Engineer: The target is aminodeoxychorismate lyase from Gammaproteobacteria.

Target sequence: MDNIVFLNGKFIDKSEASISIMDRGFLFGDGVYELIPVYKSRIFLLDKHLARLKSSLNHINIDSESVDINNLGEVINGIIEKNKILDSFIYVHITRGPQSPRNHVYQTNLKPTILVMGENYNIFSKDQIMRGFQATVQTDFRWTKSHIKSISLLGNVLLKNHANDNNFYETLLIRDDLLTEGAASNVFIVEGGNVITPKLSENLLPGVTRDLIINLARQSDKQVFEEDISSDRLISADEIWCSSSTNYVVPITKVDDVIIQNGKVGDTTKEFYNLVTKFIQEL

Starting minibinder: MDFTAMDLDEQEAALDDIEREYPGVLEDRTVKAYVEFARKALRAGNEPDAALYLVFLLDAARQEAAR

Computed backbone of the complex, before any changes:
């Protein structure tokens, strides 16, 4: 079903897709990406994702005109049609393109590599969500430009696999005693009835999923506070959940050896899970 | 409204229009942050970042106003 991809101007069979070994994405992680949900064969929040993609390209000095970004919506719809996608995800992957010889200094007129493909991800059932998940805490050793949605994700890979190897859903990241995010998610806590998530920094690109959660809270007379969350606040929280574009609300009921509240999914987390689930169902 | 198709002058005018159309929303922490980041991007001449924050700002302002 997900056999047709778009690569460098052509829709081709995924099994026949290849890139040059001199592609800077392969050699250096020199590229950016987006993951865009599709519901009922329609692209969800395309304008926000395209705006973020343009920003990401600019941050690494790839001209958005060279990737024909204004045509990307049509390309994504082509992927949806050719693969008969109903509910899924579209992965967009753009590199600076091939360059020879291998050199950290990039040339200014390279032809970018553009890949667009459908991807299926595991969506947790309500029963799985209501059982709750465990997380671990690690130092955020990723590079300081994590606000760029770059394909240079080895740090995230190591952190997420650490969690998986130890039967944790996620690794929660701490830098200078402050929660930043999960290895592949944003983090929300409940403290004294208040929903709190780490504040944006001056160089932080806005999270599309994070923003969706905040906006849905507004519509339900709930407020999300954006504050620094120390490691002590995290561990002392009444409830914790992780949010990602694949699973919007994933409750965390234990962090390392610390049971969060009573080890059960909290009422605020359940309310947000139901809020988001209803919103998506009614699209 | 395609903020990514606007130049810096058009983006600044759009930001002013949003603030004028939704005056009560500037008390909201998230809306205020998007305004601040949009203004910073505009001062730096960064059209793609300004557009990004304007997209998020307009949606947040509309959602707050619809409460």
């Amino acid at each position: 079903m997900d056999n047709i991809v778009f690569l460098n101007g052509k829709f081709i069979d995924k099994s026949e897709a290849s890139i040059s070994i001199m592609d800077r994405g392969f050699l250096f992680g020199d590229g950016v990406y987006e993951l865009i949900p599709v519901y009922k064969s329609r692209i969800f929040l395309l304008d926000k994702h395209l705006a973020r993609l343009k920003s990401s390209l600019n941050h690494i000095n790839i001209d958005s005109e060279s990737v024909d970004i204004n045509n990307l919506g049509e390309v994504i719809n082509g992927i949806i049609e050719k693969n008969k996608i109903l509910d899924s995800f579209i992965y967009v992957h753009i590199t600076r393109g091939p360059q020879s010889p291998r050199n950290h200094v990039y040339q200014t007129n390279l032809k970018p590599t553009i890949l667009v493909m459908g991807e299926n991800y595991n969506i947790f059932s309500k029963d799985q969500i209501m059982r709750g998940f465990q997380a671990t805490v690690q130092t955020d050793f990723r590079w300081t430009k994590s606000h760029i949605k770059s394909i240079s994700l080895l740090g995230n890979v190591l952190l997420k696999n650490h969690a998986n190897d130890n039967n944790f859903y996620e690794t929660l990241l701490i830098r200078d005693d402050l929660l930043t995010e999960g290895a592949a998610s944003n983090v929300f806590i409940v403290e004294g009835g208040n929903v709190i998530t780490p504040k944006l920094s001056e160089n932080l690109l806005p999270g599309v999923t994070r923003d969706l959660i905040i906006n849905l809270a507004r519509q339900s007379d709930k407020q999300v506070f954006e504050e620094d969350i120390s490691s002590d606040r995290l561990i002392s929280a009444d409830e914790i959940w992780c949010s990602s574009s694949t699973n919007y609300v994933v409750p965390i009921t234990k962090v390392d050896d610390v049971i969060i509240q009573n080890g059960k999914v909290g009422d605020t987390t359940k309310e947000f899970y139901n809020l988001v689930t209803k919103f998506i169902q009614e699209l | 409204m395609d903020f990514t198709a606007m130049d810096l002058d058009e983006q600044e005018a759009a930001l002013d229009d949003i603030e004028r159309e939704y005056p009560g929303v500037l008390e909201d922490r998230t809306v205020k942050a998007y305004v601040e980041f949009a203004r910073k991007a505009l001062r730096a001449g960064n059209e793609p970042d300004a557009a990004l924050y304007l997209v998020f700002l307009l949606d947040a302002a509309r959602q707050e106003a619809a409460r």

Analyst: All structures and binding effects here are model predictions, not experimental findings.

Engineer: Tell me if F56M/R67Q compromises binding.

Analyst: Yes, predicted binding is compromised. The binder's F56 rests against target K48, P206, G207, V208 and D211, and its R67 hydrogen-bonds to the backbone of target R218. The mutant cannot be placed reliably. Losing the broad ring may matter, but either swap could be responsible. The starting design remains the reference.

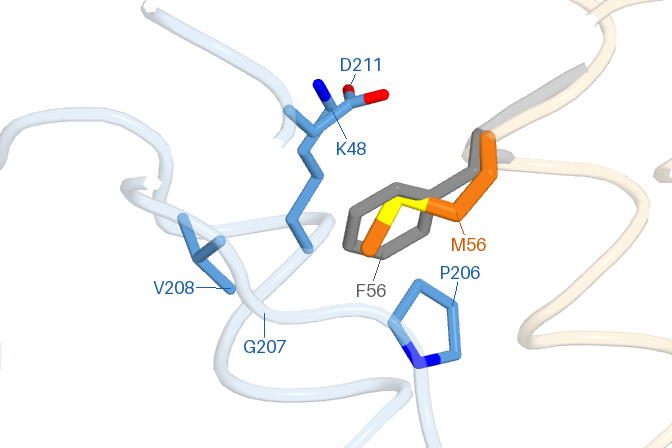
F56M beside target K48, P206, G207, V208 and D211, with the old side chain gray, the new one orange and target residues blue. The close-ups each come from a single predicted structure, whose polar contacts are dashed; some don't hold up in repeat predictions, and the text doesn't count them.

Engineer: How does L52A/E64Q change affinity for the target?

Analyst: It probably lowers it, so neither swap stays. Binder L52 nestles among target A51, R52, S55, L205 and P206, while binder E64 forms a salt bridge with target R218. No trustworthy pose emerges, though alanine could plausibly leave a gap in that patch.

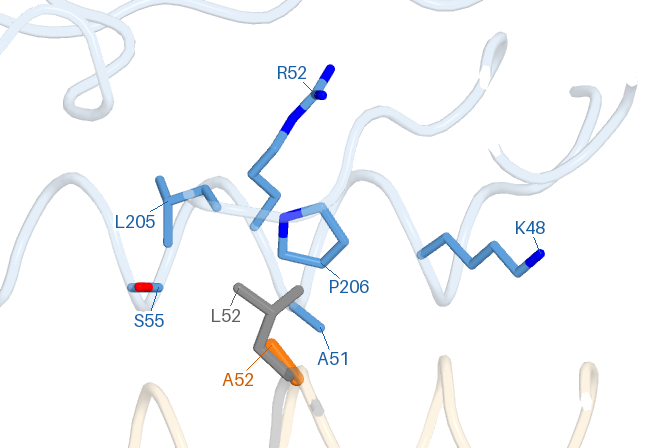
L52A overlaid on the earlier pose, near target A51, R52, S55, L205 and P206.

Engineer: Does the A5R mutant lose affinity?

Analyst: No, it gains predicted affinity and becomes the reference. The binder's loop alanine has no lasting contact, whereas arginine reaches target N70. Binder R67 meanwhile loses its hydrogen bond to target R218. The added reach may help here, but that is only an inference.

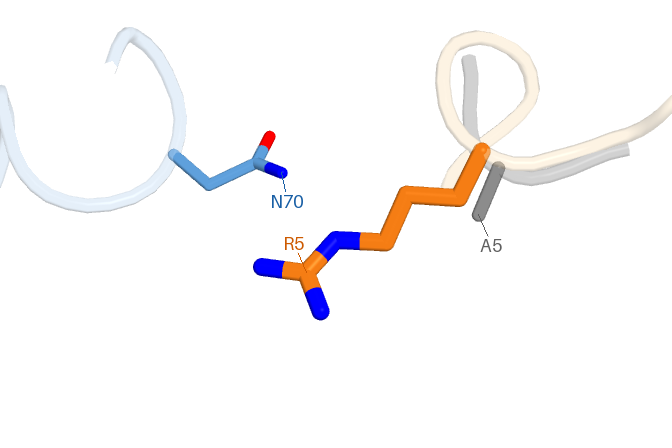
A5R beside target N70.

Engineer: How would T30Y/Q63N/E64F change the interaction?

Analyst: It would strengthen it, the model suggests, and all three swaps carry forward. In the binder's second helix, T30 hydrogen-bonds to target E226. Tyrosine instead bonds to target D211 and lays its ring along I214, R218 and E226, which seems to suit this partly greasy, partly charged surface. Binder Y34 loses its own bond to D211. N63 keeps glutamine's bond to target Q219, while F64 trades the R218 salt bridge for a glancing touch. No swap can claim the gain alone.

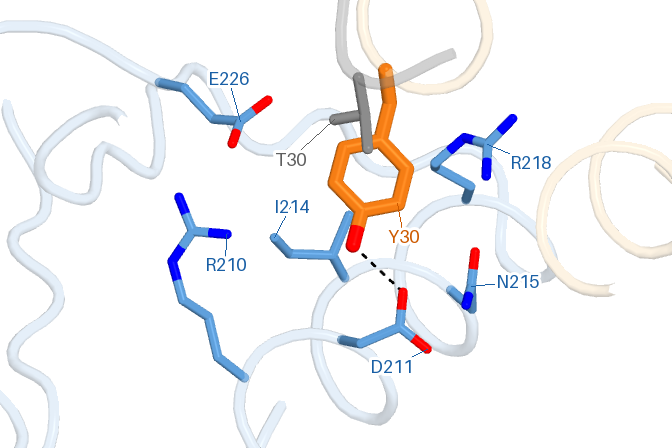
T30Y with target D211, I214, R218 and E226.

Engineer: Gain, loss or no change from Y34L/F37R?

Analyst: A predicted gain, making this the reference. Binder Y34 touches target P206, but leucine has no steady partner. At binder position 37, arginine preserves phenylalanine's contact with target L200 and adds a salt bridge to E226. That pairing may outweigh the nearby positive charge of target R210 and the loss of binder K40's bridge to target E202.

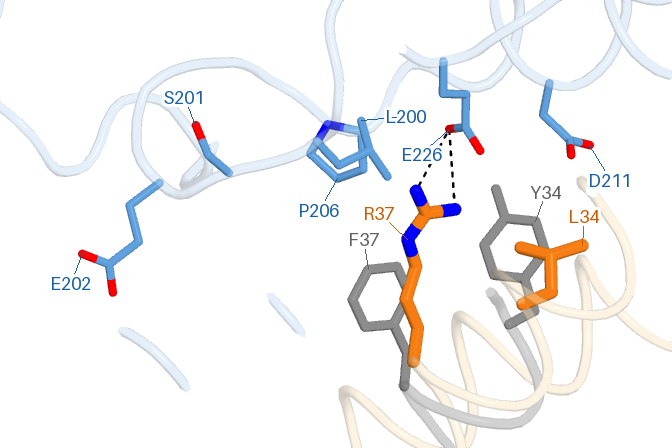
F37R and Y34L near target L200, P206 and E226.

Engineer: Tell me if R5L/F56K/D59A compromises binding.

Analyst: Yes, severely, according to the prediction, and the reference stands. There is no dependable pose to inspect. Binder R5 normally touches target N70, while binder F56 and D59 both meet target K48, D59 through a salt bridge. Removing that acid and adding a lysine nearby could turn attraction into repulsion.

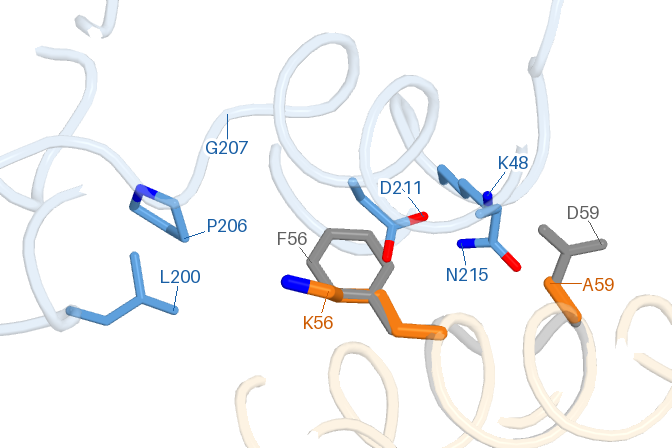
F56K and D59A overlaid on the earlier pose, near target K48, D211 and N215.

Engineer: How does D28E/R29K/L52K change affinity?

Analyst: It probably lowers it sharply, so the mutant is dropped. Binder D28 pairs with target R218, and binder R29 leans on target F225. Both swaps conserve charge, whereas L52K puts a positive group where leucine meets target A51 and R52. That is a plausible culprit, but the mutant's placement is too uncertain to tell.

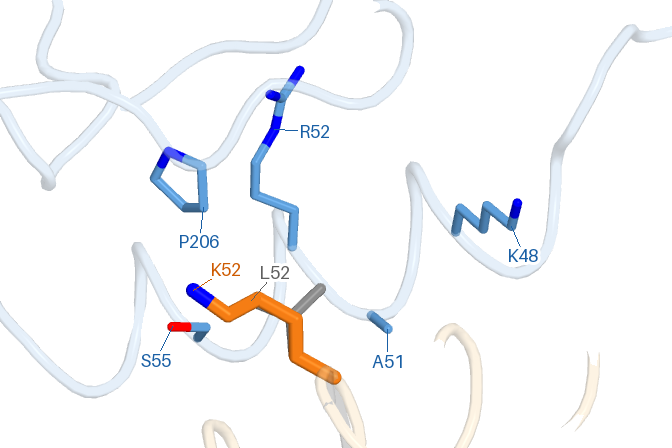
L52K overlaid on the earlier pose, near target K48, A51 and R52.

Engineer: Does the A60S/A66R mutant lose affinity?

Analyst: No, modelled affinity rises, and this is the new reference. In the binder's third helix, A60 only grazes target N215, while serine hydrogen-bonds to N215 and R218. A small hydroxyl seems well suited to these polar neighbours. Binder position 66 has no regular contact before or after, although its contribution can't be excluded. Elsewhere, binder R29 gains a bond to target Q223, and binder Y53 meets target L200.

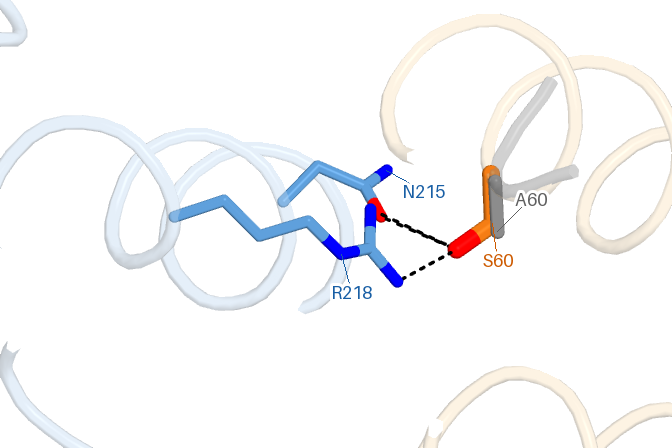
A60S beside target N215 and R218.

Engineer: How would D28Y/D49K change the interaction?

Analyst: It would weaken it greatly in the model, which finds no convincing pose. Tyrosine cannot reproduce binder D28's salt bridge to target R218. Lysine is longer than binder D49 and oppositely charged, so it probably can't take over the hydrogen bonds to target S55 and H59. Both acids stay.

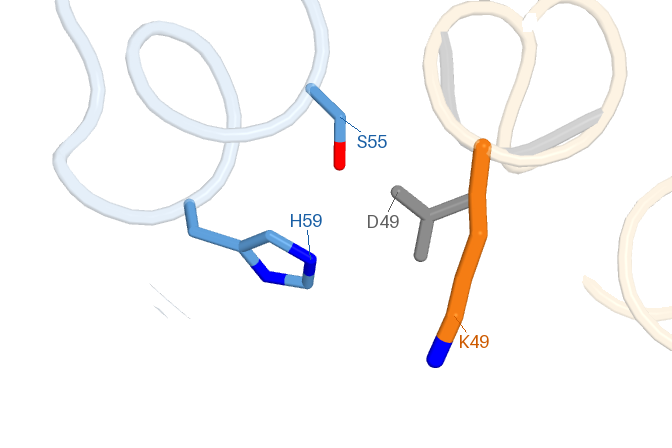
D49K overlaid on the earlier pose, beside target S55 and H59.

Engineer: Gain, loss or no change from T4E/L52F?

Analyst: A computed loss, so the reference holds. Like threonine, binder E4 contacts target K54, and it adds a bond to the backbone of target A51. Binder F52 retains leucine's contacts with target A51 and R52 and also reaches P206. Binder Y53 does leave target L200, but the contacts don't clearly explain the decline.

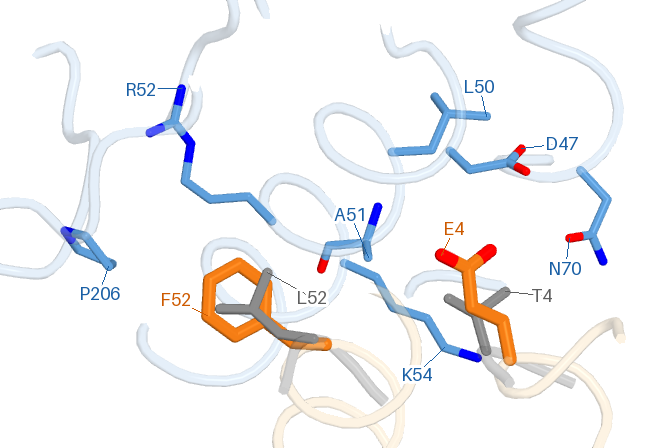
L52F and T4E near target A51, R52, K54 and P206.

Engineer: Tell me if R5M compromises binding.

Analyst: No, predicted binding is intact and about the same. In the current reference, binder R5 both touches and hydrogen-bonds to target N70. Methionine keeps only the touch, suggesting that the bond and the charge matter little. Without a gain, arginine stays.

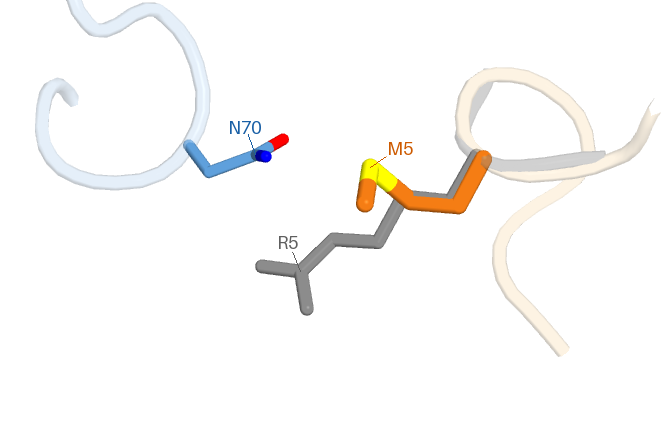
R5M beside target N70.

Engineer: How does Y53S/F56W change affinity?

Analyst: It probably lowers it a great deal, and both swaps are discarded. Serine loses binder Y53's contact with target L200. Tryptophan keeps binder F56's contacts with target K48 and D211 and extends to P206 and V208. Exposing L200 may be costly, or the larger ring may shift the binder, since its Y30 and R29 also lose contacts.

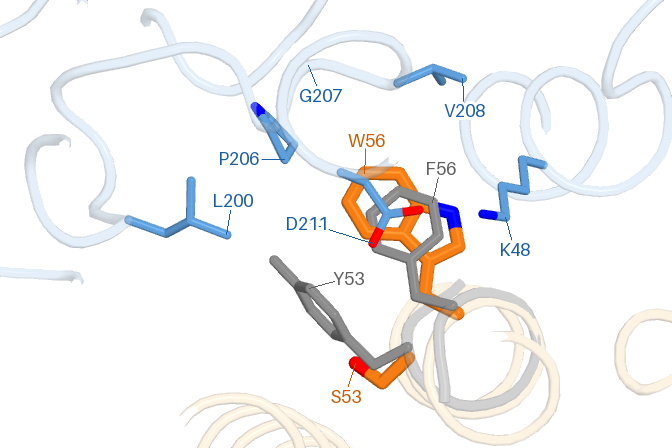
F56W and Y53S near target K48, L200, P206, V208 and D211.

Engineer: Does the A51Y/F56I mutant lose affinity?

Analyst: Yes, much of the predicted affinity is lost, so the reference is unchanged. The binder's A51 just brushes the target's A51, while tyrosine presses against that residue and K54. Binder T4 loses its packing with both, and binder R5 its packing with target N70, which hints at crowding. Binder I56 also gives up target K48 for P206, so the blame is unresolved.

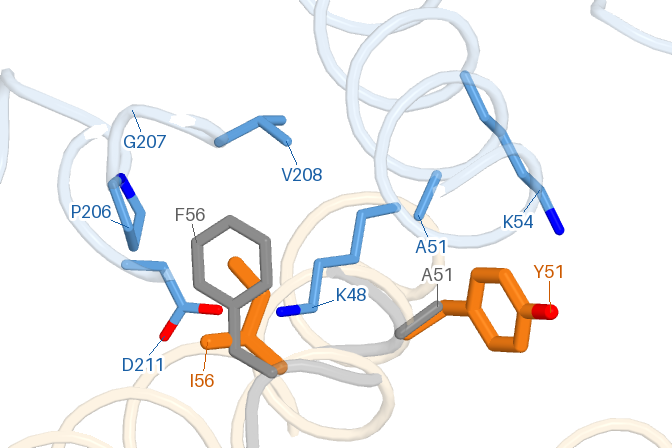
F56I and A51Y near target K48, A51, K54, P206 and D211.

Engineer: How would R5A change the interaction?

Analyst: It likely wouldn't change it, and R5 stays. Alanine loses the contact with target N70 altogether, yet fares about as well. So although A5R helps the starting design, that contact appears dispensable now, perhaps because the later swaps supply enough grip.

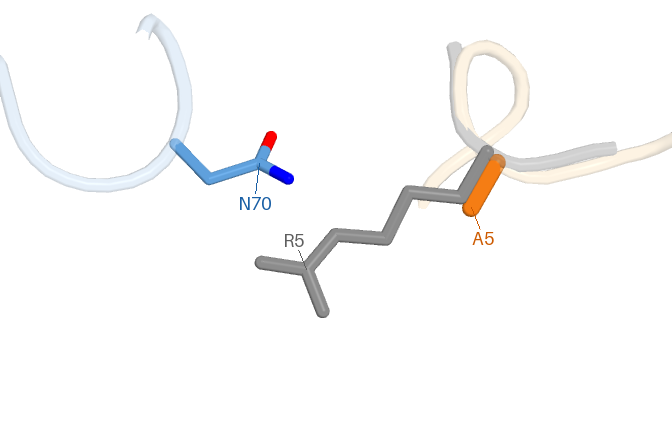
R5A beside target N70.

Engineer: Gain, loss or no change from A33Y/N46H/Y53I?

Analyst: A large predicted loss, and nothing carries forward. Binder A33 skims target E226, whereas tyrosine meets K199 and E226 and bonds to the L200 backbone. However, binder H46 lacks asparagine's bond to target N58, and binder I53 and R37 both lose L200. The new ring may displace useful contacts, or the other swaps may outweigh it.

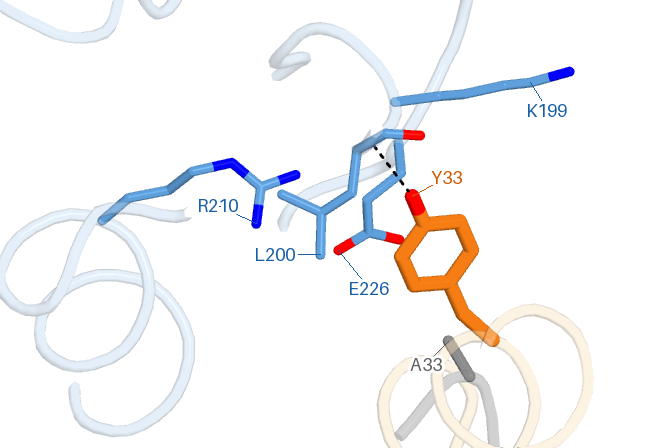
A33Y with target K199, L200, R210 and E226.

Engineer: Tell me if A51Q compromises binding.

Analyst: Yes, predicted binding is badly compromised, so alanine stays. Glutamine replaces a faint touch on target A51 with a hydrogen bond to target K54, but binder T4 loses its contact with target A51. This swap comes alone and echoes the tyrosine mutant, suggesting that binder position 51 has little spare room.

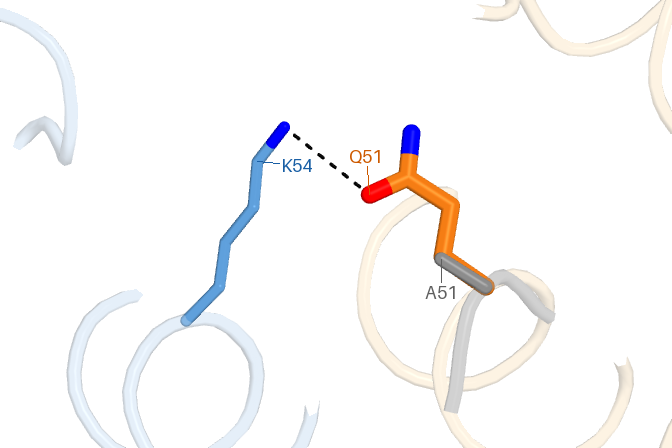
A51Q beside target K54.

Engineer: How does D28G/L52I/R67K change affinity?

Analyst: It probably lowers it steeply, leaving the reference in place. Glycine removes binder D28's salt bridge to target R218, and binder K67 leaves arginine's spot against R218, only grazing Q219. Binder I52 keeps target A51 and R52 and adds S55. The weakened hold on R218 is a reasonable suspect, though binder Y53 loses target L200 too.

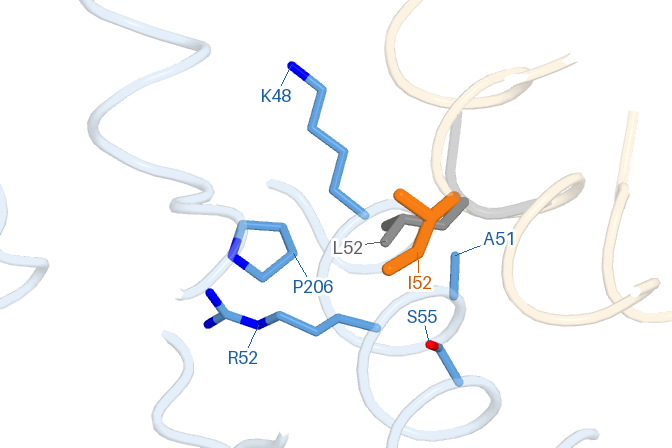
L52I near target A51, R52 and S55.

Engineer: Which design is best overall, and what does this target want?

Analyst: The best carries A5R/T30Y/Y34L/F37R/A60S/Q63N/E64F/A66R. It is predicted to bind far better than the start, with a confidently modelled interface.

Its sequence: MDFTRMDLDEQEAALDDIEREYPGVLEDRYVKALVERARKALRAGNEPDAALYLVFLLDSARNFARR

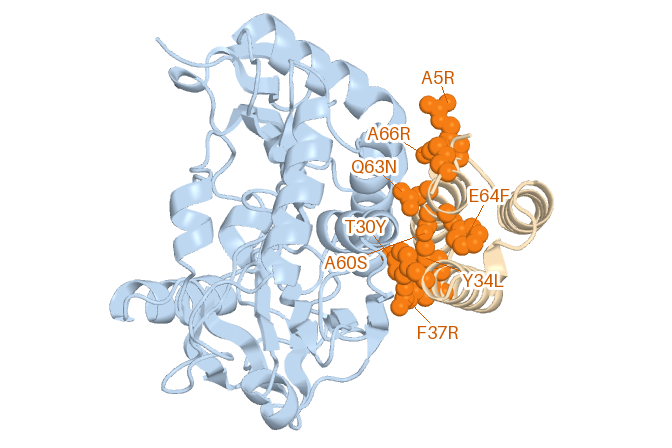
The final complex, with the target pale blue, the binder pale orange and side chains that differ from the start as orange spheres.

Analyst: The predictions favor a nonpolar core on the binder's third helix: L52 against target A51 and R52, Y53 against L200, and F56 against K48 and D211. Every mutant altering these fares worse, though always with other swaps present.

Around that core, they favor well-matched polar groups. Binder D28 pairs with target R218, D59 with K48, and R37 with E226. Binder N46 bonds to target N58, and D49 to S55 and H59. A tyrosine at binder position 30 suits target D211 and I214, and a small hydroxyl at 60 suits N215 and R218. Support for these comes from modelled contacts and combined swaps, while binder position 5 tolerates arginine, methionine or alanine.

The predictions argue against enlarging binder A51 and, less directly, against removing the interface acids, putting lysine in the core or uncovering target L200. Extra bulk that adds a contact is best avoided wherever it dislodges its neighbours.